Side-chain changes in a minibinder against nitrogen regulatory protein PII

The starting design was a 64-residue minibinder, two helices joined by a long loop, set against nitrogen regulatory protein PII from Negativicoccus succinicivorans. All structures and effects here were computed, and none was determined by experiment.

Target sequence: MRESCYWIMVFVLNHGEGADLSAAFHHEHVSGVTVMPAKGSISNSFLAKLGMREIRKDLVFAIEERERARVLLPQMVERFKLVKKNRGIAYALPITGIYGSHALNECKVEKEEGEDIMWQVIYTVVDKGGANAVIESAGAAGARGGTILRGRGSASRNTTMIFDFPIEPEKEVVMVLAPQEKVQSIVGAISNKLHIDEPGHGIIFVQDVAAAYGLVEQK

Starting binder: MNLSKFSSVILLLFIFALASGGDTDDPEEAGIYTYASEEDKEEVKKLYKEARKKAKEFLKEFLQ

Folding the sequences together gives this model.
């Protein structure tokens, strides 16, 4: 019986860097790696007026034992320079959810605590064409931008063993990583913009994260 | 139910079932915070049961 804790590491990198990260993880003997295409969206209105709204990104998921992931995550953040502006983000989710709450509580509280900023990830599922409204409303409430996952037009070259769930063509998913104290205002802005109380207008999920990187306070 | 129609929601619920605690088929009891219409929340509850099943199957194979 294995009692090790595992993390899901998530990276948003520039286009082409997903393959480099996958190779680096392979060198470190991390076998559960998925690379998916994504788009990064900048909330800067000046760049949006120039038509530079979306930048091609690679989304990478990797699963590894917690103690190794605690070392590998910051190593890859440094290697891909995610703390610099316009680079990307990384975060981790502990795998706790299906063993029963009591048996997995040890894994949920592994986050380094020090009363520092707690982070949450916001996922918004909307109809095709709705992602820009989500990004704009989130930006008005203090989000620095978001990551957009679209179906069929962004098929991964090599989907690995972790995830085998494509985004359906009529939907878009927007991912926003934010400090916990901003999450309610960001969710409120998105909810109001989408009229989320009406059926079919969208679904927002919020989840705590164990670690987050690449959130440079620029401008 | 046509699972391909809801694959993005099932994907997210699968990830959250891996990440959230609780021996429960109710996503809110598992700590998955959801904002949507009441009709869409009911659909999320149905999909969460399927996502939990898939997450259990995945972890069995991953952990061997």
């Amino acid at each position: 019986m294995r009692e090790s804790c595992y993390w899901i590491m998530v990276f948003v990198l520039n286009h082409g860097e997903g393959a480099d990260l996958s190779a680096a993880f392979h060198h470190e003997h991390v076998s559960g790696v998925t690379v998916m295409p994504a788009k990064g969206s900048i909330s800067n209105s000046f760049l949006a007026k120039l038509g530079m709204r979306e930048i091609r990104k690679d989304l990478v998921f990797a699963i590894e034992e917690r103690e190794r992931a605690r070392v590998l995550l910051p190593q890859m953040v440094e290697r891909f320079k995610l703390v610099k502006k316009n680079r990307g983000i990384a975060y981790a989710l502990p795998i706790t959810g299906i063993y029963g709450s009591h048996a997995l509580n040890e894994c949920k509280v592994e986050k380094e605590e020090g009363e520092d900023i707690m982070w949450q990830v916001i996922y918004t599922v909307v109809d095709k064409g709705g992602a820009n409204a989500v990004i704009e409303s989130a930006g008005a409430a203090g989000a620095r931008g978001g990551t957009i996952l679209r179906g069929r037009g962004s098929a991964s070259r090599n989907t690995t063993m972790i995830f085998d769930f494509p985004i359906e063509p009529e939907k878009e998913v927007v991912m926003v990583l934010a400090p916990q104290e901003k999450v309610q205002s960001i969710v409120g802005a998105i909810s109001n913009k989408l009229h989320i109380d009406e059926p079919g207008h969208g679904i927002i999920f919020v989840q705590d994260v164990a670690a987050a990187y690449g959130l440079v306070e620029q401008k | 139910m046509n699972l391909s129609k809801f694959s993005s929601v099932i994907l997210l619920l699968f990830i959250f079932a891996l990440a959230s605690g609780g021996d429960t088929d109710d996503p809110e009891e598992a700590g998955i915070y959801t904002y949507a219409s009441e009709e869409d929340k009911e659909e999320v509850k149905k999909l969460y049961k399927e996502a939990r099943k898939k997450a259990k199957e995945f972890l069995k194979e991953f952990l061997q």

The binder's first helix laid hydrophobic side chains against the target's Y123, F163, F165 and F205. Its loop ran along the target strand carrying I204 and V206, pairing backbone to backbone. Its second helix began beside target P199 and ended near target Y6 and Y99. Each mutant was compared with the parent sequence, meaning the best design up to that point.

L18F changed a first-helix leucine that packed against target I8 and I95 and made backbone hydrogen bonds with target T96 and G97. It weakened predicted binding. The phenylalanine rested on target I98 instead, and those backbone bonds were gone. The rigid ring probably could not sit where the leucine had.

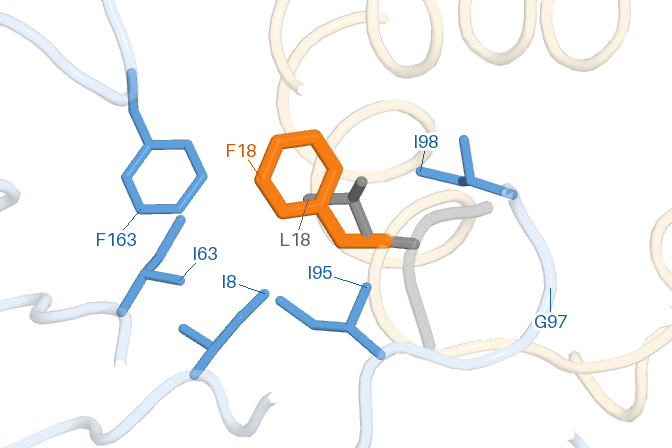
L18F near target I8, I95, G97 and I98, with the old side chain gray, the new one orange and target residues blue. Here and below, any dashes link polar atoms that lie close in one sampled model; the text counts only contacts that most of the models share.

L63W changed a leucine at the end of the second helix that lay against target Y6 and Y99. Here's the takeaway: predicted binding deteriorated sharply. The complex could no longer be modelled with confidence, so there were no reliable contacts to read. The indole may have been too bulky for the space by those tyrosines.

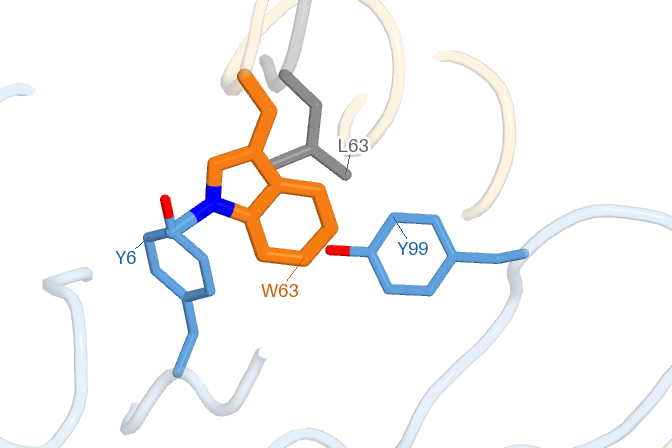
L63W with target Y6 and Y99.

D40Q changed an aspartate early in the second helix that packed against target P199 and I203 and hydrogen-bonded to the backbone of target G200. The variant's predicted binding underperformed the parent sequence. Glutamine kept only the I203 contact, and binder S37 and E39 lost packing on the same target loop. A short carboxylate suits a backbone NH, and the longer, neutral amide apparently could not stand in.

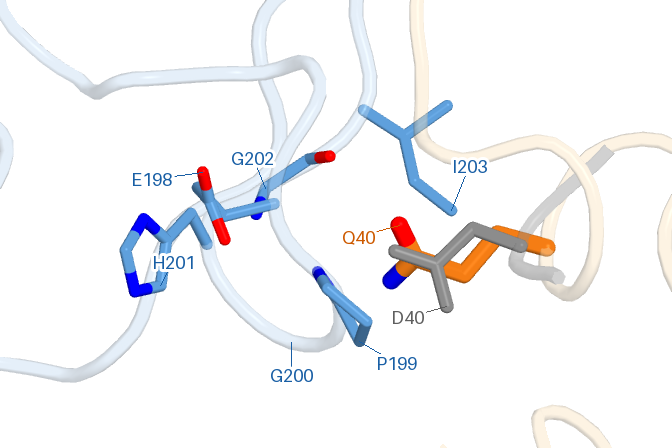
D40Q beside the target stretch from E198 to I203.

L18K returned to the leucine that sat against target I8 and I95. Honestly, this mutant looked like a step backward in the prediction. Lysine touched target T96 but lost the backbone bonds, and binder L12 came off target Y123 and F205. With phenylalanine also worse, the spot seemed to prefer a compact, branched hydrophobe over either a ring or a charge.

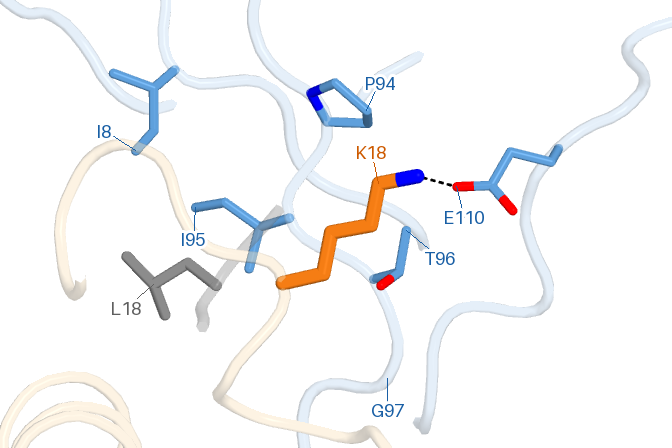
L18K with target I8, P94, I95, T96, G97 and E110.

L13V shortened a first-helix leucine that packed on target F205. It weakened modelled binding. Valine made no consistent contact with the target, and binder S8 lost its hydrogen bonds to target E168. Valine likely lacked the reach, and its beta branch is also less comfortable in a helix.

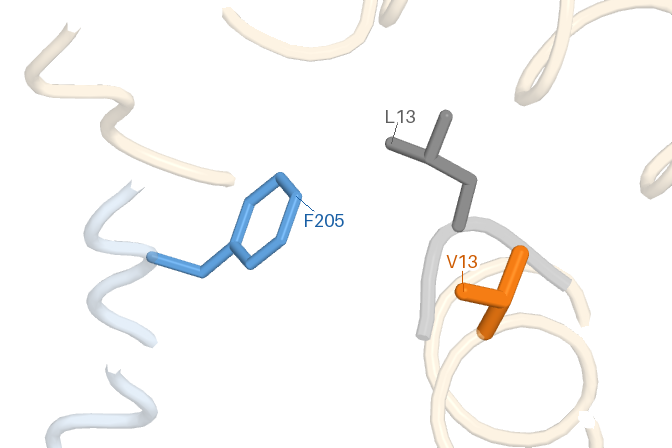
L13V and target F205.

E39S changed a glutamate at the start of the second helix that leaned on target P199. The takeaway here was that predicted binding held steady. Serine only grazed the proline, which suggested that this packing had contributed little. The parent sequence kept its glutamate.

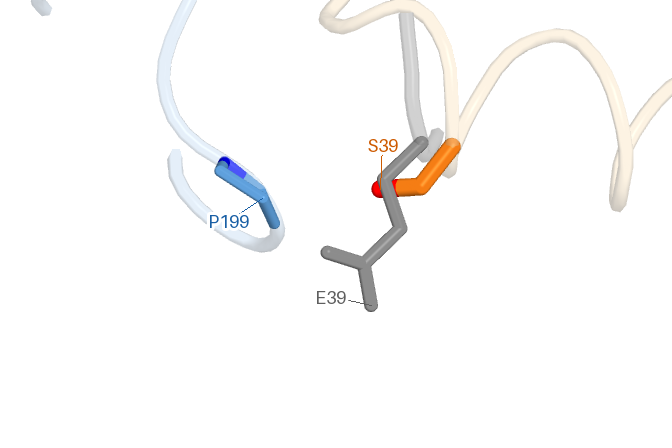
E39S and target P199.

Y35L changed a loop tyrosine that hydrogen-bonded to target Q184, packed against target V187, I204 and V206, and paired with the I204 backbone. Its predicted binding paralleled the parent sequence. Leucine kept the backbone pairing and packed against target I196 and I204, so the new hydrophobic contact may have offset what was lost. The change was not carried forward.

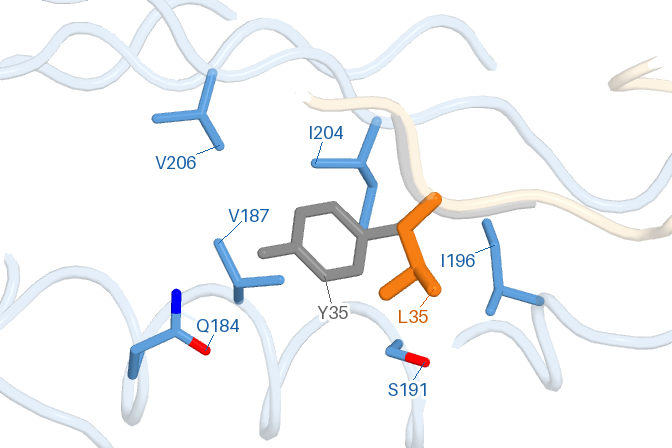
Y35L among target Q184, V187, S191, I196, I204 and V206.

D40M replaced the aspartate that gripped target P199, G200 and I203. This mutant looked like a step backward in the model. Like glutamine, methionine kept only I203, and binder S37 and E39 again lost packing on the target loop. Extra hydrophobic surface seemed a poor trade for the hydrogen bond to G200.

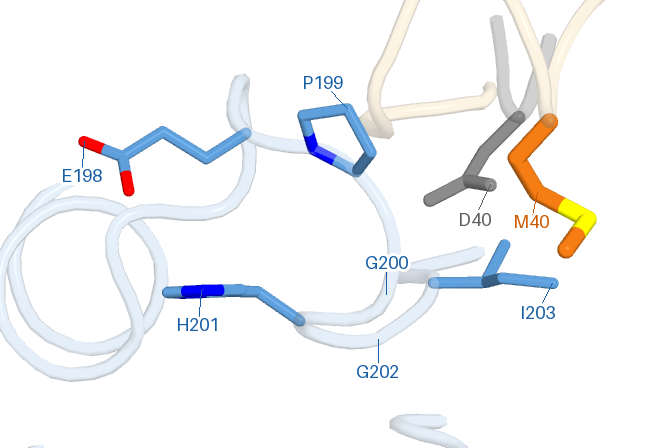
D40M beside target residues E198 through I203.

Y33Q changed a loop tyrosine that packed on target V206 and paired with its backbone. It improved predicted binding and became the parent sequence. Glutamine made the same contacts, so they did not explain the gain. The ring was evidently dispensable, and a polar side chain may simply have suited this loop position better.

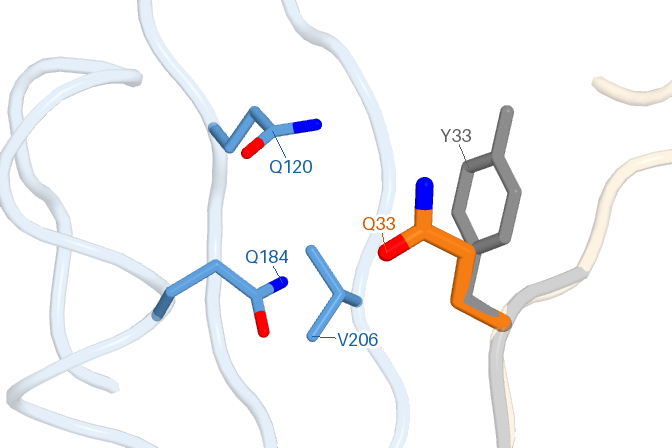
Y33Q with target Q120, Q184 and V206.

D23E lengthened a loop aspartate that only brushed target G100. The takeaway for D23E was that computed binding deteriorated. Glutamate did pack on G100, but binder I10 came off target F165 and binder L18 lost its backbone bond to target G97. The added contact may have come at the cost of shifting the first helix.

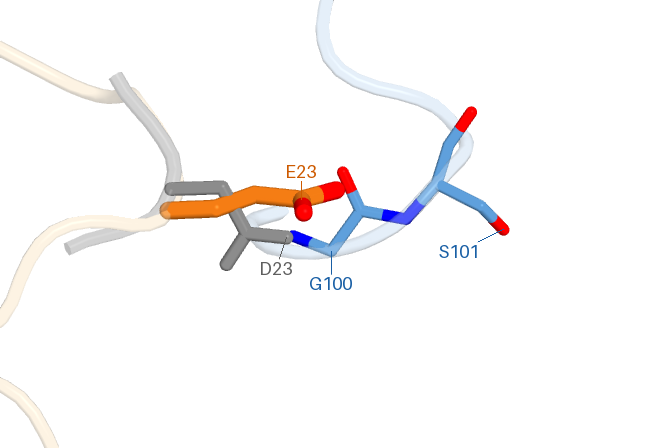
D23E near target G100 and S101.

D40Q was then tried on the parent sequence carrying Y33Q, again replacing the aspartate bonded to target G200. Its predicted binding underperformed that parent. This time glutamine merely skimmed the target from I196 to I203, and binder E39 lost target P199. The repeat strengthened the inference that aspartate anchored this loop.

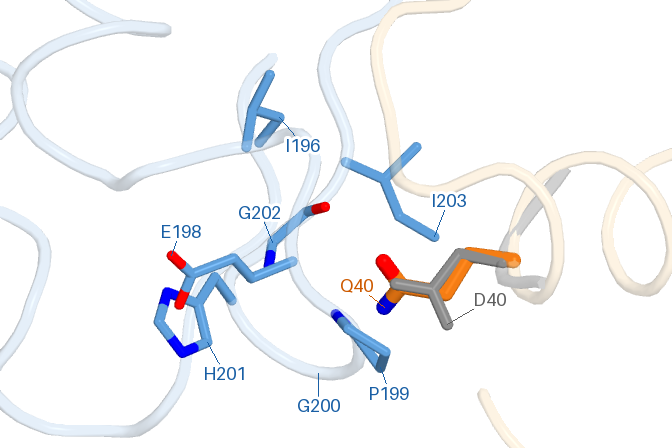
D40Q with target I196 and E198 through I203.

K5L changed a lysine just before the first helix that had only marginal contact with target E168 and E170. Honestly, the modelled mutant looked like a step backward. Leucine made equally faint contact with target D164. A positive charge near those acidic residues may have helped even without a steady salt bridge.

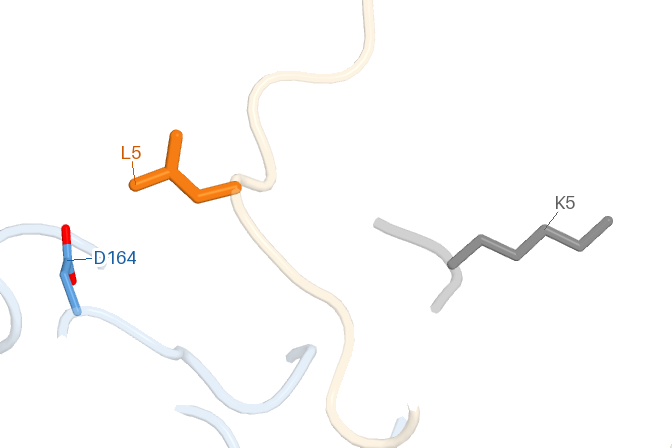
K5L near target D164, with the old binder laid onto the new pose.

Y35F removed the hydroxyl with which the loop tyrosine bonded to target Q184. It weakened predicted binding. The ring kept its packing and backbone pairing but lost that bond. Since leucine had also lacked the bond without a penalty, the hydroxyl was not indispensable. Perhaps a ring here needed it, whereas leucine could compensate by reaching target I196.

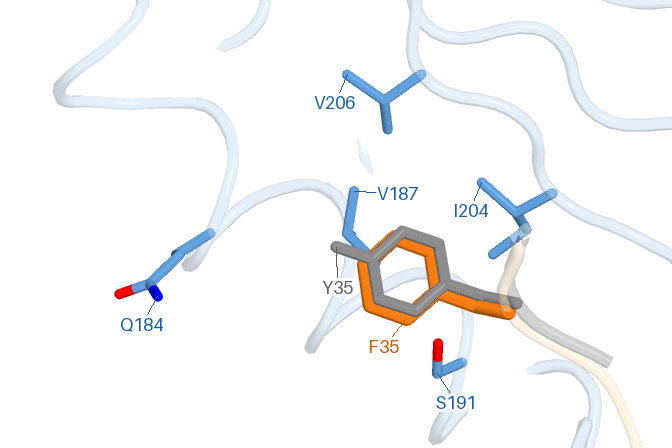
Y35F among target Q184, V187, S191, I204 and V206.

L11F enlarged a first-helix leucine that packed against target F163 and F165. Here the takeaway was that predicted binding held steady. Phenylalanine packed on target F165 and P166, and binder F6 and S7 gained backbone bonds to target E168, while binder I10 and F14 lost F165. The gains and losses seemed to cancel, and leucine stayed.

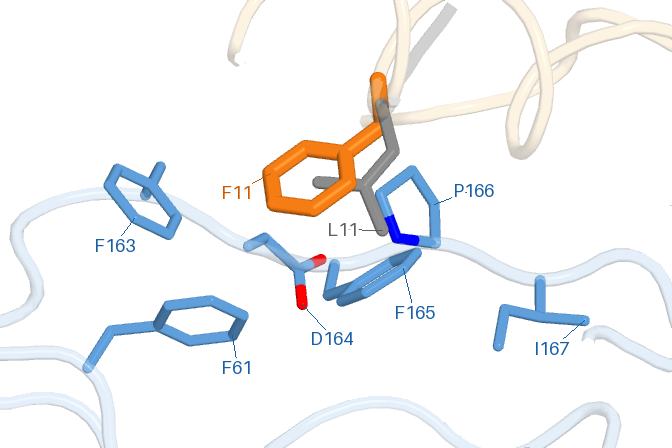
L11F with target F61 and F163 through I167.

I10P changed a first-helix isoleucine that rested on target F165. The variant's modelled binding underperformed the parent sequence. Proline still touched F165, but binder S8 lost its backbone bond to target E168 and binder V9 came off target F205. Proline lacks a backbone NH and probably distorted the helix that positioned these neighbors.

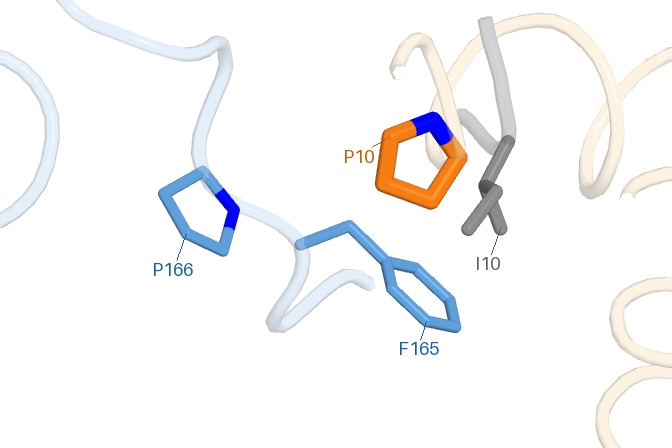
I10P beside target F165 and P166.

G22S gave a side chain to a loop glycine that just grazed target G97. In the prediction, this mutant looked like an improvement, and it became the parent sequence. Serine only brushed target Y99, while binder F62 gained target I162 and binder S20 lost its backbone bond to target G97. These shifts offered no clear explanation, though replacing glycine may have steadied the loop.

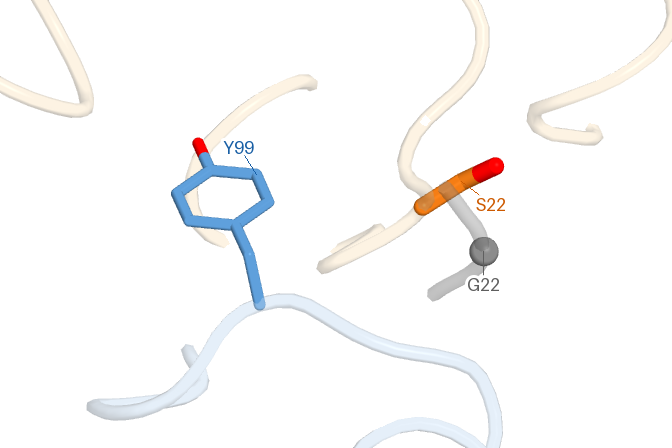
G22S near target Y99.

F16L shrank a first-helix phenylalanine that packed against target Y123, F205 and Q207. It improved predicted binding and was kept. Leucine retained F205 and Q207 but gave up Y123, while binder A19 gained target P94 and binder F62 lost target I162. The smaller side chain may have let the end of the helix settle closer.

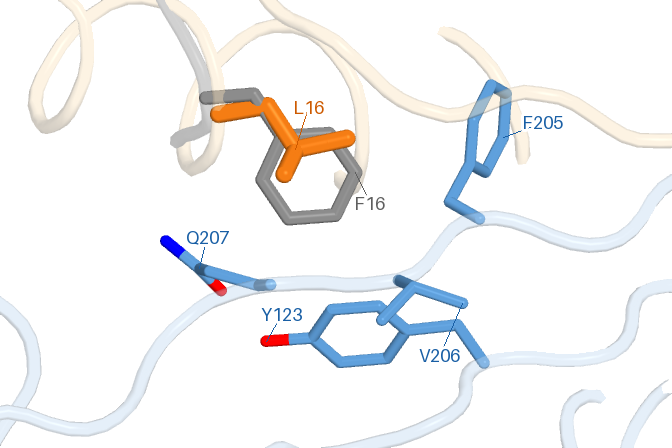
F16L with target Y123, F205, V206 and Q207.

The best design overall was F16L/G22S/Y33Q. It had a confidently modelled interface and was predicted to bind far better than the starting design.

Final binder: MNLSKFSSVILLLFILALASGSDTDDPEEAGIQTYASEEDKEEVKKLYKEARKKAKEFLKEFLQ

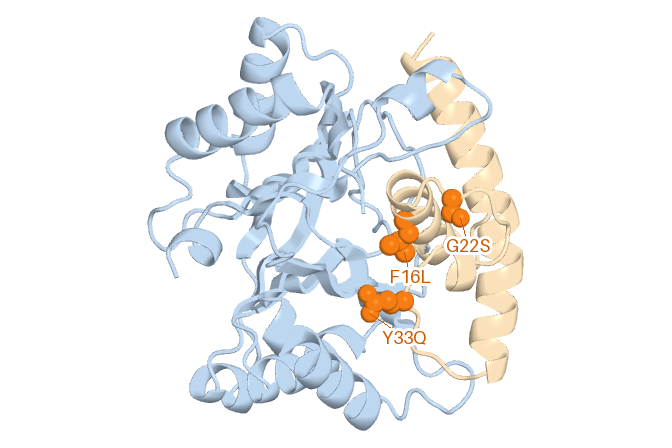
The whole final complex, with the target pale blue, the binder pale orange and the side chains that differ from the start as orange spheres.

For this target, the predictions favored a hydrophobic first helix over target F163, F165 and F205, with binder S7 and S8 hydrogen-bonding to target E168. Leucine was the preferred side chain among those tried at binder positions 13, 16, 18 and 63, while position 11 also accepted phenylalanine. The loop's backbone pairing with target I204 and V206 persisted, with glutamine favored at binder position 33 and tyrosine or leucine at 35. Aspartate was favored at binder position 40, facing the target's G200 backbone, as were lysine at 5, serine at 22 and aspartate at 23. Position 39 tolerated serine.

The predictions argued against a ring or a positive charge at binder position 18, valine at 13, proline at 10, phenylalanine at 35, longer neutral side chains at 40 and, most strongly, tryptophan at 63. None of the favored changes added a firm contact through its own side chain, so fit appeared to matter more than extra bulk.